Nanobody design against a bacterial DUF4440 domain-containing protein

The starting design was a nanobody (VHH) that sat against a bacterial DUF4440 domain-containing protein using all three CDR loops. All binding effects described here, like the structures behind them, came from computational prediction and were not measured in a laboratory. Residues are numbered sequentially along each chain, not by an antibody scheme.

Target sequence: MTKMPWRHSIPNTRRRSKTTISPSWIVSWPILADDFALVTGLGKTYTKTDLLNEARSKRTVYEHQEDSAQKVRVWGDTAVVTALLWAKGTEEGKPFDYKLWFSDTYVRTPAGWRYVFGQASTRLPKAP

Starting nanobody: QVQLVESGGGLVRPGGSLRLSCAASGSINIFLFMGWYRQAPGKQRELVARIFLDGSPEYADSVKGRFTISRDNAKNAVYLQMNSLKPEDTAVYYCNARNIGSSPGEYWGQGTQVTVSS

The predicted pose of the binder on its target:
């Protein structure tokens, strides 16, 4: 029996103000490329299959998640999104609370946009 | 920012069917999984079904064979076909999704009521 803490369905998630980030460059929603790769701040590479396997095997509960300072840069059929992530919650019962910068790369193909690559920084030092 | 918007709830007699829909709007997101949880009055929220990016589904035992989950990755939408409904299926149904990539996160809809009553 899988239980979700009801705190995630109730106003414990705080919405931060975001600029209007409706990227006009997207005609249709991107899909994940078959050869997608995510590189973490410690240099580990995750494939699409790796991310699916982690999602099935790990219990992660988010208390806060927010992207800020988002920028989109477009060069022809290539787009890069950068932003500052704040993520807080628990994973397998262990708490996390961190910020990091990330970039996500999209490529337009004849069949539409594909999310092809992501890179995250190491987690930022905590504020003093 | 991602908003999940549910639709398709309502009142139905035992043995009837409903189809729930959930679509994401707002910021770009690609969801590693999308799914449905439900909460009946006085009970804890429970997983009903979820479907992963590769199309593989997971179902609660109480709904296997009666409910079918599907998704449209291009539309960031998930659907729950609910057949052979029983009074014990009465609950608020919440859409849920986990995004993929450098900015992981989990999102919840506001819920849609499903009532199974004669």
């Amino acid at each position: 029996m899988t239980k979700m803490p009801w705190r995630h369905s109730i106003p414990n998630t705080r919405r931060r103000s975001k600029t209007t980030i409706s990227p006009s460059w997207i005609v249709s929603w991107p899909i994940l490329a078959d050869d997608f790769a995510l590189v973490t701040g410690l240099g580990k590479t995750y494939t699409k299959t790796d991310l699916l396997n982690e999602a099935r095997s790990k219990r992660t509960v988010y208390e806060h998640q927010e992207d800020s300072a988002q920028k989109v840069r477009v060069w022809g059929d290539t787009a890069v999104v950068t932003a500052l992530l704040w993520a807080k919650g628990t994973e397998e019962g262990k708490p996390f609370d961190y910020k990091l910068w990330f970039s996500d790369t999209y490529v337009r193909t004849p069949a539409g946009w594909r999310y092809v690559f992501g890179q995250a920084s190491t987690r930022l030092p905590k504020a003093p | 920012q991602v908003q999940l918007v549910e639709s398709g709830g309502g009142l139905v007699r035992p043995g009837g069917s409903l189809r729930l829909s959930c679509a994401a709007s707002g910021s770009i997101n690609i969801f590693l999984f999308m799914g449905w949880y439900r909460q009946a009055p006085g009970k804890q929220r429970e997983l009903v079904a979820r479907i992963f990016l590769d199309g593989s589904p997971e179902y609660a035992d109480s709904v296997k064979g009666r409910f079918t989950i599907s998704r449209d990755n291009a539309k960031n939408a998930v659907y729950l076909q609910m057949n052979s409904l029983k009074p014990e299926d009465t609950a608020v149904y919440y859409c849920n999704a986990r995004n993929i990539g450098s900015s992981p996160g989990e999102y919840w809809g506001q819920g849609t009521q499903v009532t199974v009553s004669s």

In CDR1, I28 and I30 packed against a largely hydrophobic target loop running from P23 to L32, where framework residue N76 also met target W29. The binder's L32 and F33, with F52 and D54 of CDR2, lay along the target helix carrying L51, L52, A55 and R56, and D54 formed a salt bridge with that arginine. CDR3 reached the target's strands, where binder R98, S102, S103 and E106 made hydrogen bonds. Each round was compared with the baseline, the best design up to that point.

Round 1 tested P104F in CDR3, which was predicted to be deleterious. The proline had only grazed target Y62, Q65, L85 and Y98. With phenylalanine, the nanobody could not be placed with confidence. Proline restricts the backbone, so it may have helped shape the loop despite making little contact.

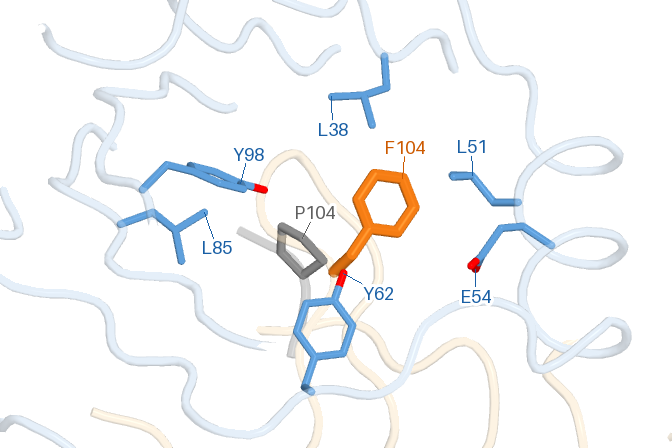
P104F near target Y62, L85 and Y98, with the old side chain gray, the new one orange and target residues blue. These views use one predicted model apiece and draw its polar contacts as dashes; the text counts only contacts that most of the models share.

Round 2 made F52G in CDR2, and the prediction was strongly deleterious. The ring had rested on L52, A55 and R56 of the target helix, and no reliable complex emerged without it. Glycine probably left that surface uncovered and also loosened the loop.

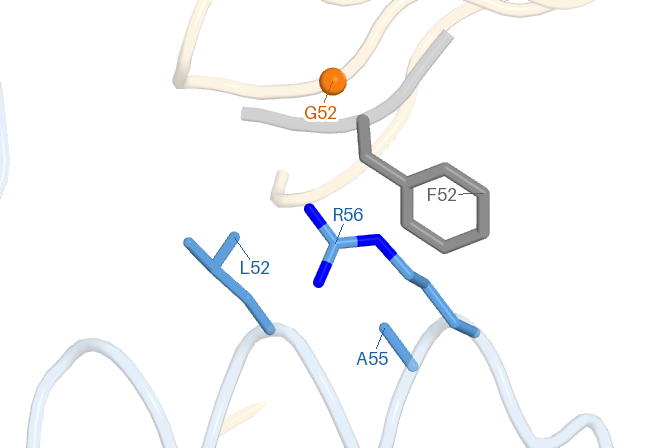
F52G beside target L52, A55 and R56.

G101K, in round 3, was predicted to be deleterious. This CDR3 glycine lay just within reach of target F36, L38 and Y115, and the variant had no dependable binding mode. A long, charged side chain may have been hard to accommodate so close to these largely nonpolar residues.

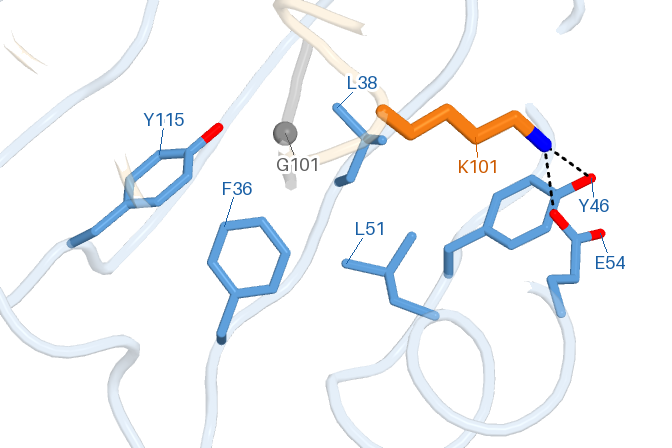
G101K with target F36, L38, L51 and Y115.

Round 4 introduced I28V in CDR1. It was predicted to be strongly beneficial and became the baseline. Isoleucine had packed against target P23, W25, I26, P30 and Y106, whereas valine kept I26 and P30 and picked up W29. Valine is also hydrophobic and branched but is one carbon smaller, which may have let it sit more comfortably against the loop. The contacts alone did not explain so large a gain.

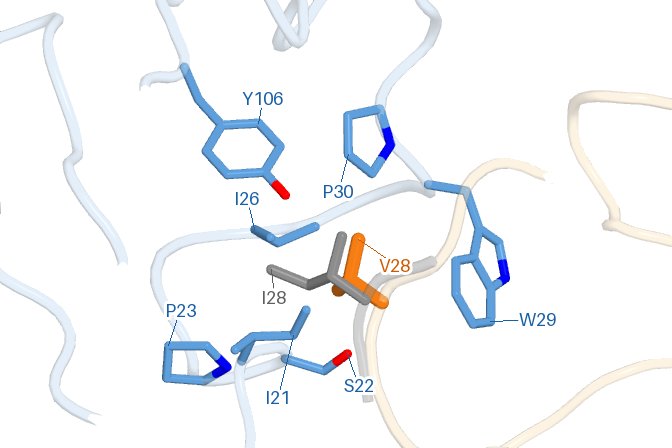
I28V among target P23, I26, W29, P30 and Y106.

Round 5 combined V28M+L32K+F33V+Y107W, a set predicted to be strongly deleterious. In the baseline, V28 lay on the target loop, binder L32 and F33 on the helix, and Y107 of CDR3 on target Q65. The variant's placement was uncertain. Putting lysine against target L51 and L52 was a plausible cause, but no single mutation could be blamed.

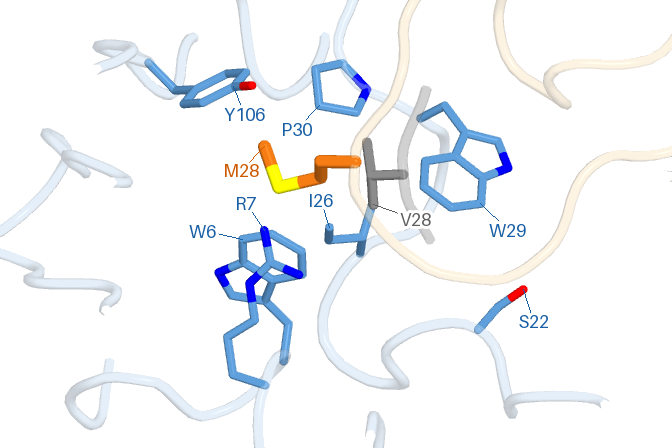
V28M near target I26, W29 and P30.

In round 6, S56Q in CDR2 was predicted to be neutral, and the baseline stayed. Serine had hydrogen-bonded to target R56, and glutamine did the same. Either side chain can accept a hydrogen bond from arginine, so the extra length apparently added little.

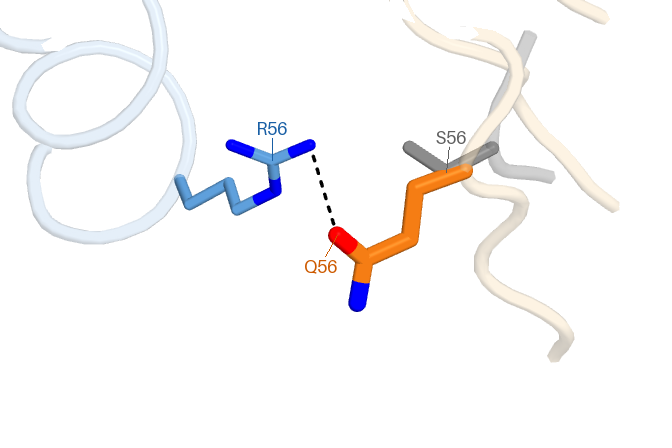
S56Q next to target R56.

Round 7 tried F33H in CDR1, with a strongly deleterious predicted effect. The phenylalanine had packed on target A55, and the histidine variant yielded no trustworthy complex. A smaller, more polar ring presumably suited the alanine's methyl group less well, although that modest contact hardly accounted for the size of the loss.

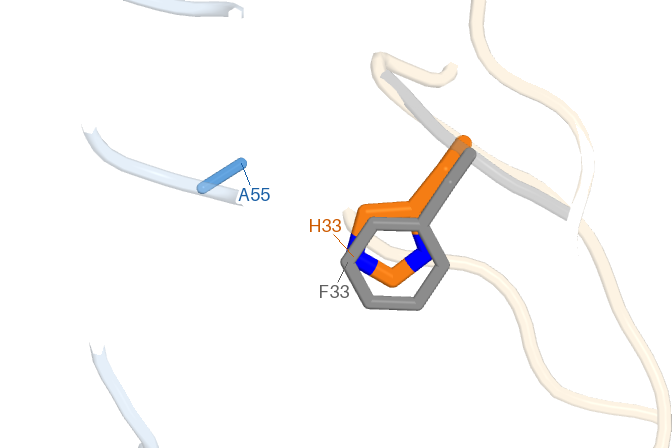
F33H beside target A55.

For G101F in round 8, the prediction was strongly deleterious. Glycine's faint contact with target F36, L38 and Y115 gave way to an unresolved binding mode. Since a hydrophobic ring fared badly as well as lysine, the problem was probably more than charge. The position may have had little room, or needed a backbone conformation that favors glycine.

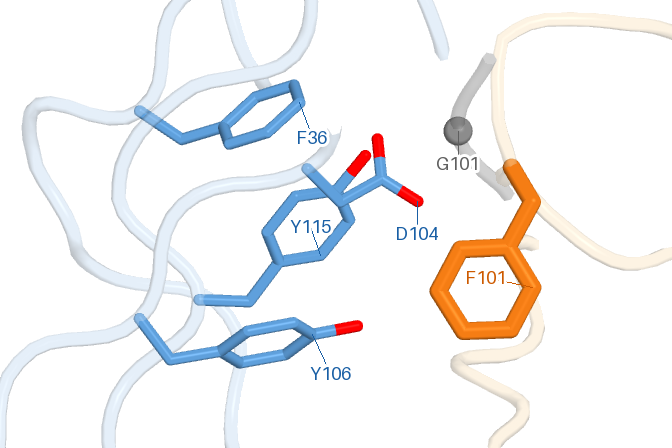
G101F with target F36, D104, Y106 and Y115.

Round 9 placed S102E in CDR3 and was predicted to be strongly deleterious. The serine had packed on target F102 and hydrogen-bonded to target D104 and the backbone of Q119, while its own backbone bonded to Y115. The variant could not be docked reliably. Glutamate is longer, cannot normally donate a hydrogen bond as a hydroxyl does, and would likely be repelled by D104.

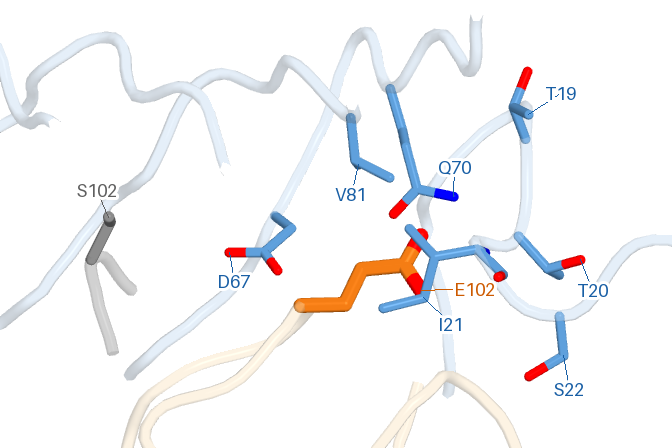
S102E laid onto the earlier design's pose, with target I21, D67, Q70 and V81.

G26Y+G101V+S103Y+Y107R, the set in round 10, was predicted to be strongly deleterious. Binder G26 in CDR1 had brushed target S22 and W29, and G101 had sat near F36, L38 and Y115. Binder S103 had hydrogen-bonded to target D67 and packed on F102, with Y107 against Q65. No convincing complex remained. Enlarging three small residues may have crowded the interface, in keeping with the other results at position 101, but the individual effects were not separable.

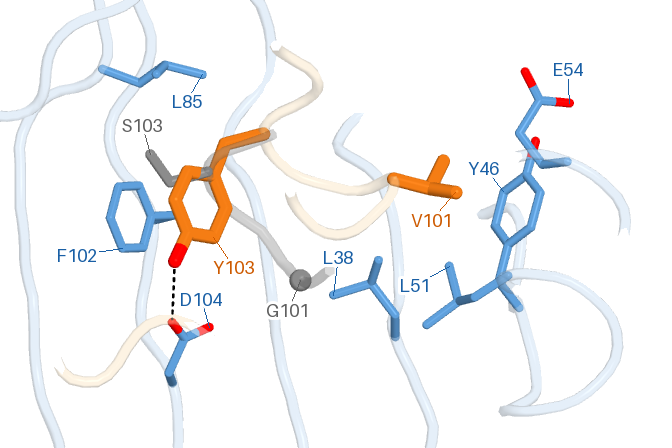
S103Y and G101V near target L38, L51, L85, F102 and D104.

Round 11 brought together L53V+E58D in CDR2 and R98G+G105R in CDR3. The predicted result was strongly deleterious. Binder L53 had packed on target L32, and R98 had hydrogen-bonded to the backbone of target T60. E58 had been only marginally in touch with target R56, as had G105 with Y62 and Q65. The variant had no well-defined position on the target. Losing the arginine's hydrogen bond may have contributed, though this was not tested alone.

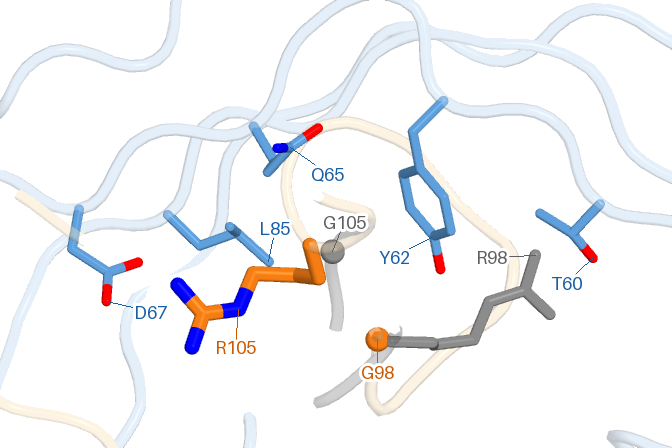
G105R and R98G laid onto the earlier design's pose, with target T60, Y62, Q65 and D67.

Round 12 changed CDR2 with R50F, which was predicted to be strongly deleterious. Arginine had lightly touched A55 and R56 on the target helix. Phenylalanine instead packed on W29 in the target loop, with the nanobody in a different pose. The new aromatic contact therefore came with the loss of the original arrangement, which the arginine may have helped to maintain.

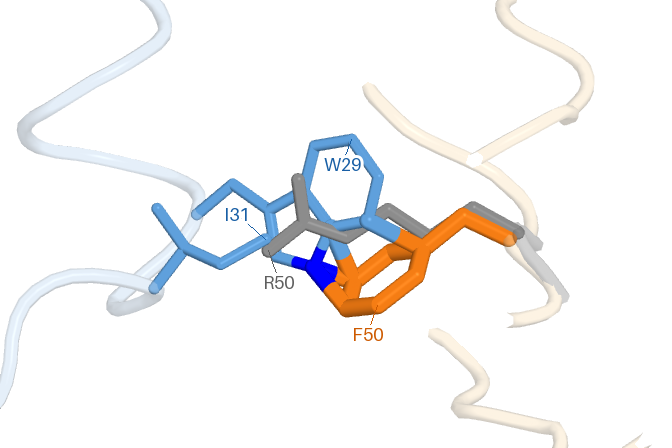
R50F near target W29 and I31, with the old binder laid onto the new pose.

A strongly deleterious effect was predicted for S102W in round 13. The serine's contacts with target F102, D104, Y115 and Q119 were replaced by no credible binding mode. Together with the glutamate result, this suggested a tight polar site suited to a small hydroxyl side chain.

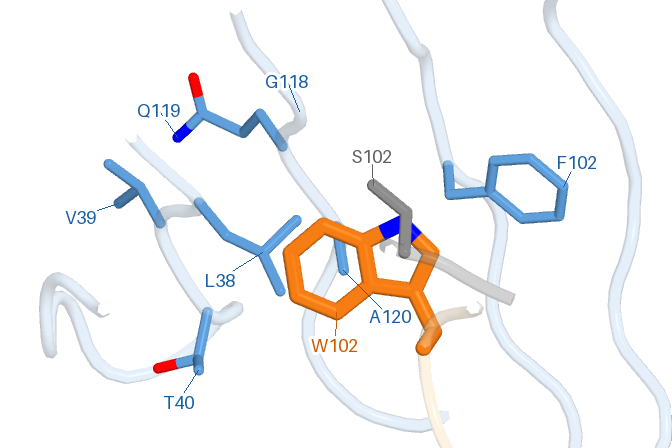
S102W among target L38, F102, G118 and Q119.

Round 14 tested S27M+S56Q+E58D+G105N. The combination was predicted to be beneficial and was carried forward as the baseline. In CDR1, S27 had skimmed target W29, while M27 packed on W6. In CDR3, N105 turned glycine's slight contact into packing on target Q65 and a hydrogen bond to D67. CDR2 loosened, as Q56 now only grazed target R56 and D58 had no steady contact. The pose shifted, giving binder P104 a backbone hydrogen bond to target Q65, while V28 lost target I26 and S102 lost its bond to Q119. S56Q had been neutral alone, and the new contacts made positions 27 and 105 plausible contributors, but neither was isolated.

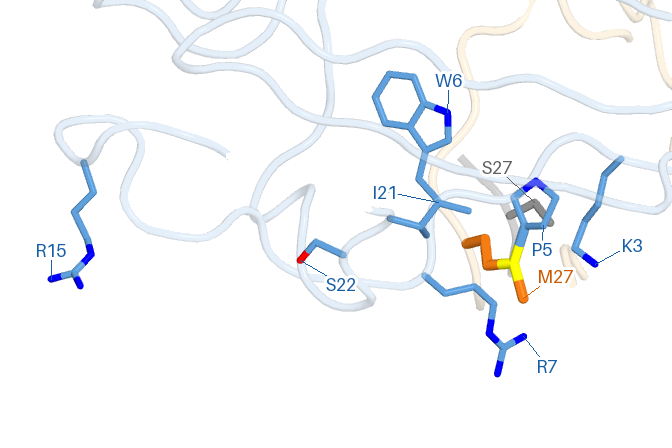
S27M near target P5, W6, R7 and S22.

I100V in CDR3 followed in round 15 and was predicted to be strongly deleterious. Isoleucine had packed on target L32 and L51, whereas valine kept L32 and traded L51 for Y115. In the shifted pose, binder L32 took up contact with target L51, and P104 gained a backbone hydrogen bond to Y62. Those additions evidently did not compensate. The same trimming that helped at position 28 may here have left a hydrophobic space underfilled.

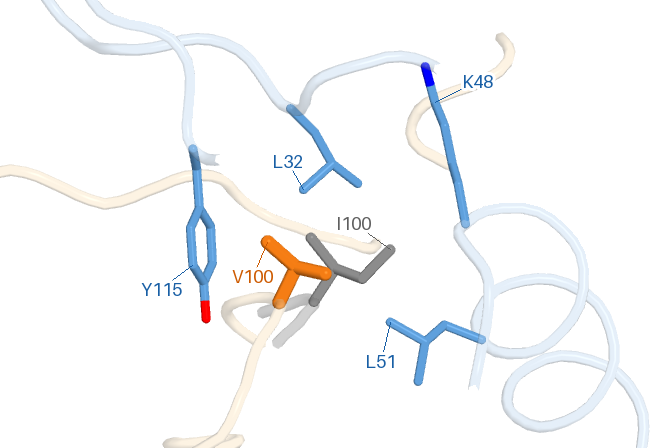
I100V with target L32, K48, L51 and Y115.

Round 16 made M27L, predicted to be neutral, so methionine was kept. The pose shifted, and packing on target W6 was exchanged for glancing contacts with S22, P23, I26 and W29. This suggested that the W6 contact was dispensable and that another nonpolar side chain could serve about as well.

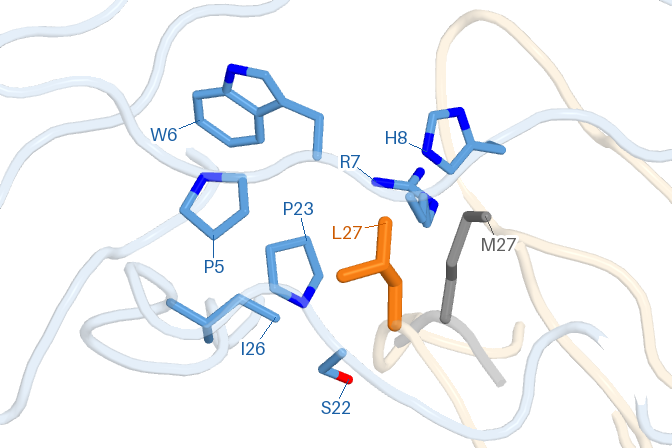
M27L near target W6, S22, P23 and I26.

In round 17, N105Y was predicted to be beneficial, and it became the baseline. Asparagine had packed on target Q65 and hydrogen-bonded to D67. With a shift in pose, tyrosine gave up that bond, kept Q65 and packed on R16. An aromatic ring offers a broad face to arginine and glutamine side chains, which may have outweighed the lost hydrogen bond.

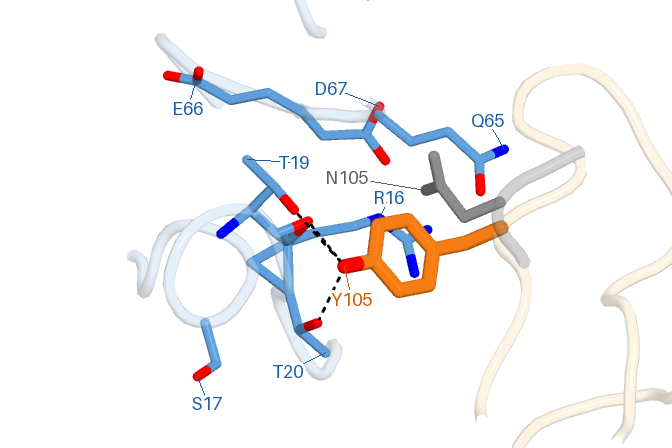
N105Y beside target R16, Q65 and D67.

Round 18 tested M27D, for which the prediction was strongly deleterious. In this baseline, methionine packed on target I26. Aspartate made no persistent contact, and the pose moved. Given that leucine had been tolerated, a short, charged side chain probably suited this hydrophobic loop poorly.

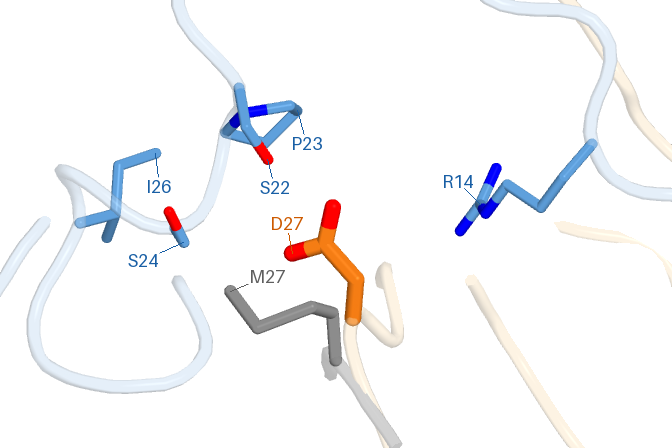
M27D near target S22, P23 and I26.

The best design overall was the one from round 17, which carried S27M+I28V+S56Q+E58D+G105Y. It was predicted to be a large improvement on the start, and its interface was modelled with confidence.

Final nanobody: QVQLVESGGGLVRPGGSLRLSCAASGMVNIFLFMGWYRQAPGKQRELVARIFLDGQPDYADSVKGRFTISRDNAKNAVYLQMNSLKPEDTAVYYCNARNIGSSPYEYWGQGTQVTVSS

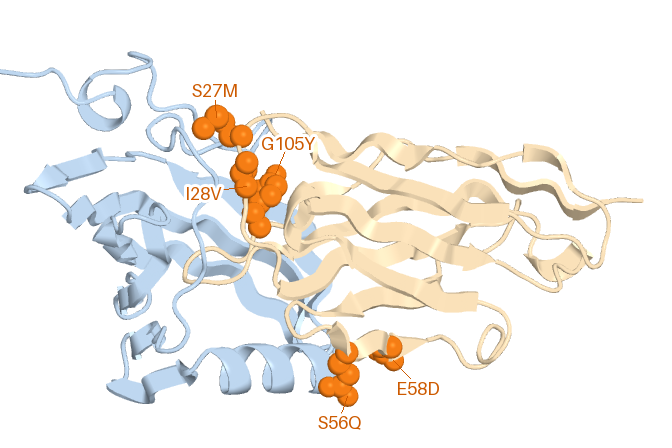
The final complex, with the target pale blue, the binder pale orange and side chains that differ from the start as orange spheres.

On the target loop from I26 to L32, the predictions favored nonpolar binder residues: methionine or leucine at 27 and valine over isoleucine at 28, alongside the unchanged I30. On the helix, they favored keeping binder F52 against target L52, A55 and R56, and the full length of I100 against target L51 and nearby L32. Binder F33 and R50 were also best left alone, and R50 ended up hydrogen-bonded to the backbone of target A55, though close to the like-charged R59. Target R56 was met by the D54 salt bridge, never itself tested, and by either serine or glutamine at binder position 56.

Along the target's strands, the predictions favored a compact CDR3 that kept G101, S102 and P104, with S102 bonding to target D104 and S103 to D67. The place in that loop where added bulk paid off was position 105, with tyrosine against target R16 and Q65. The changes to avoid, on these predictions, were larger side chains at binder positions 101 and 102, phenylalanine at 50 or 104, histidine at 33, shortening at 52 or 100, and a negative charge at 27.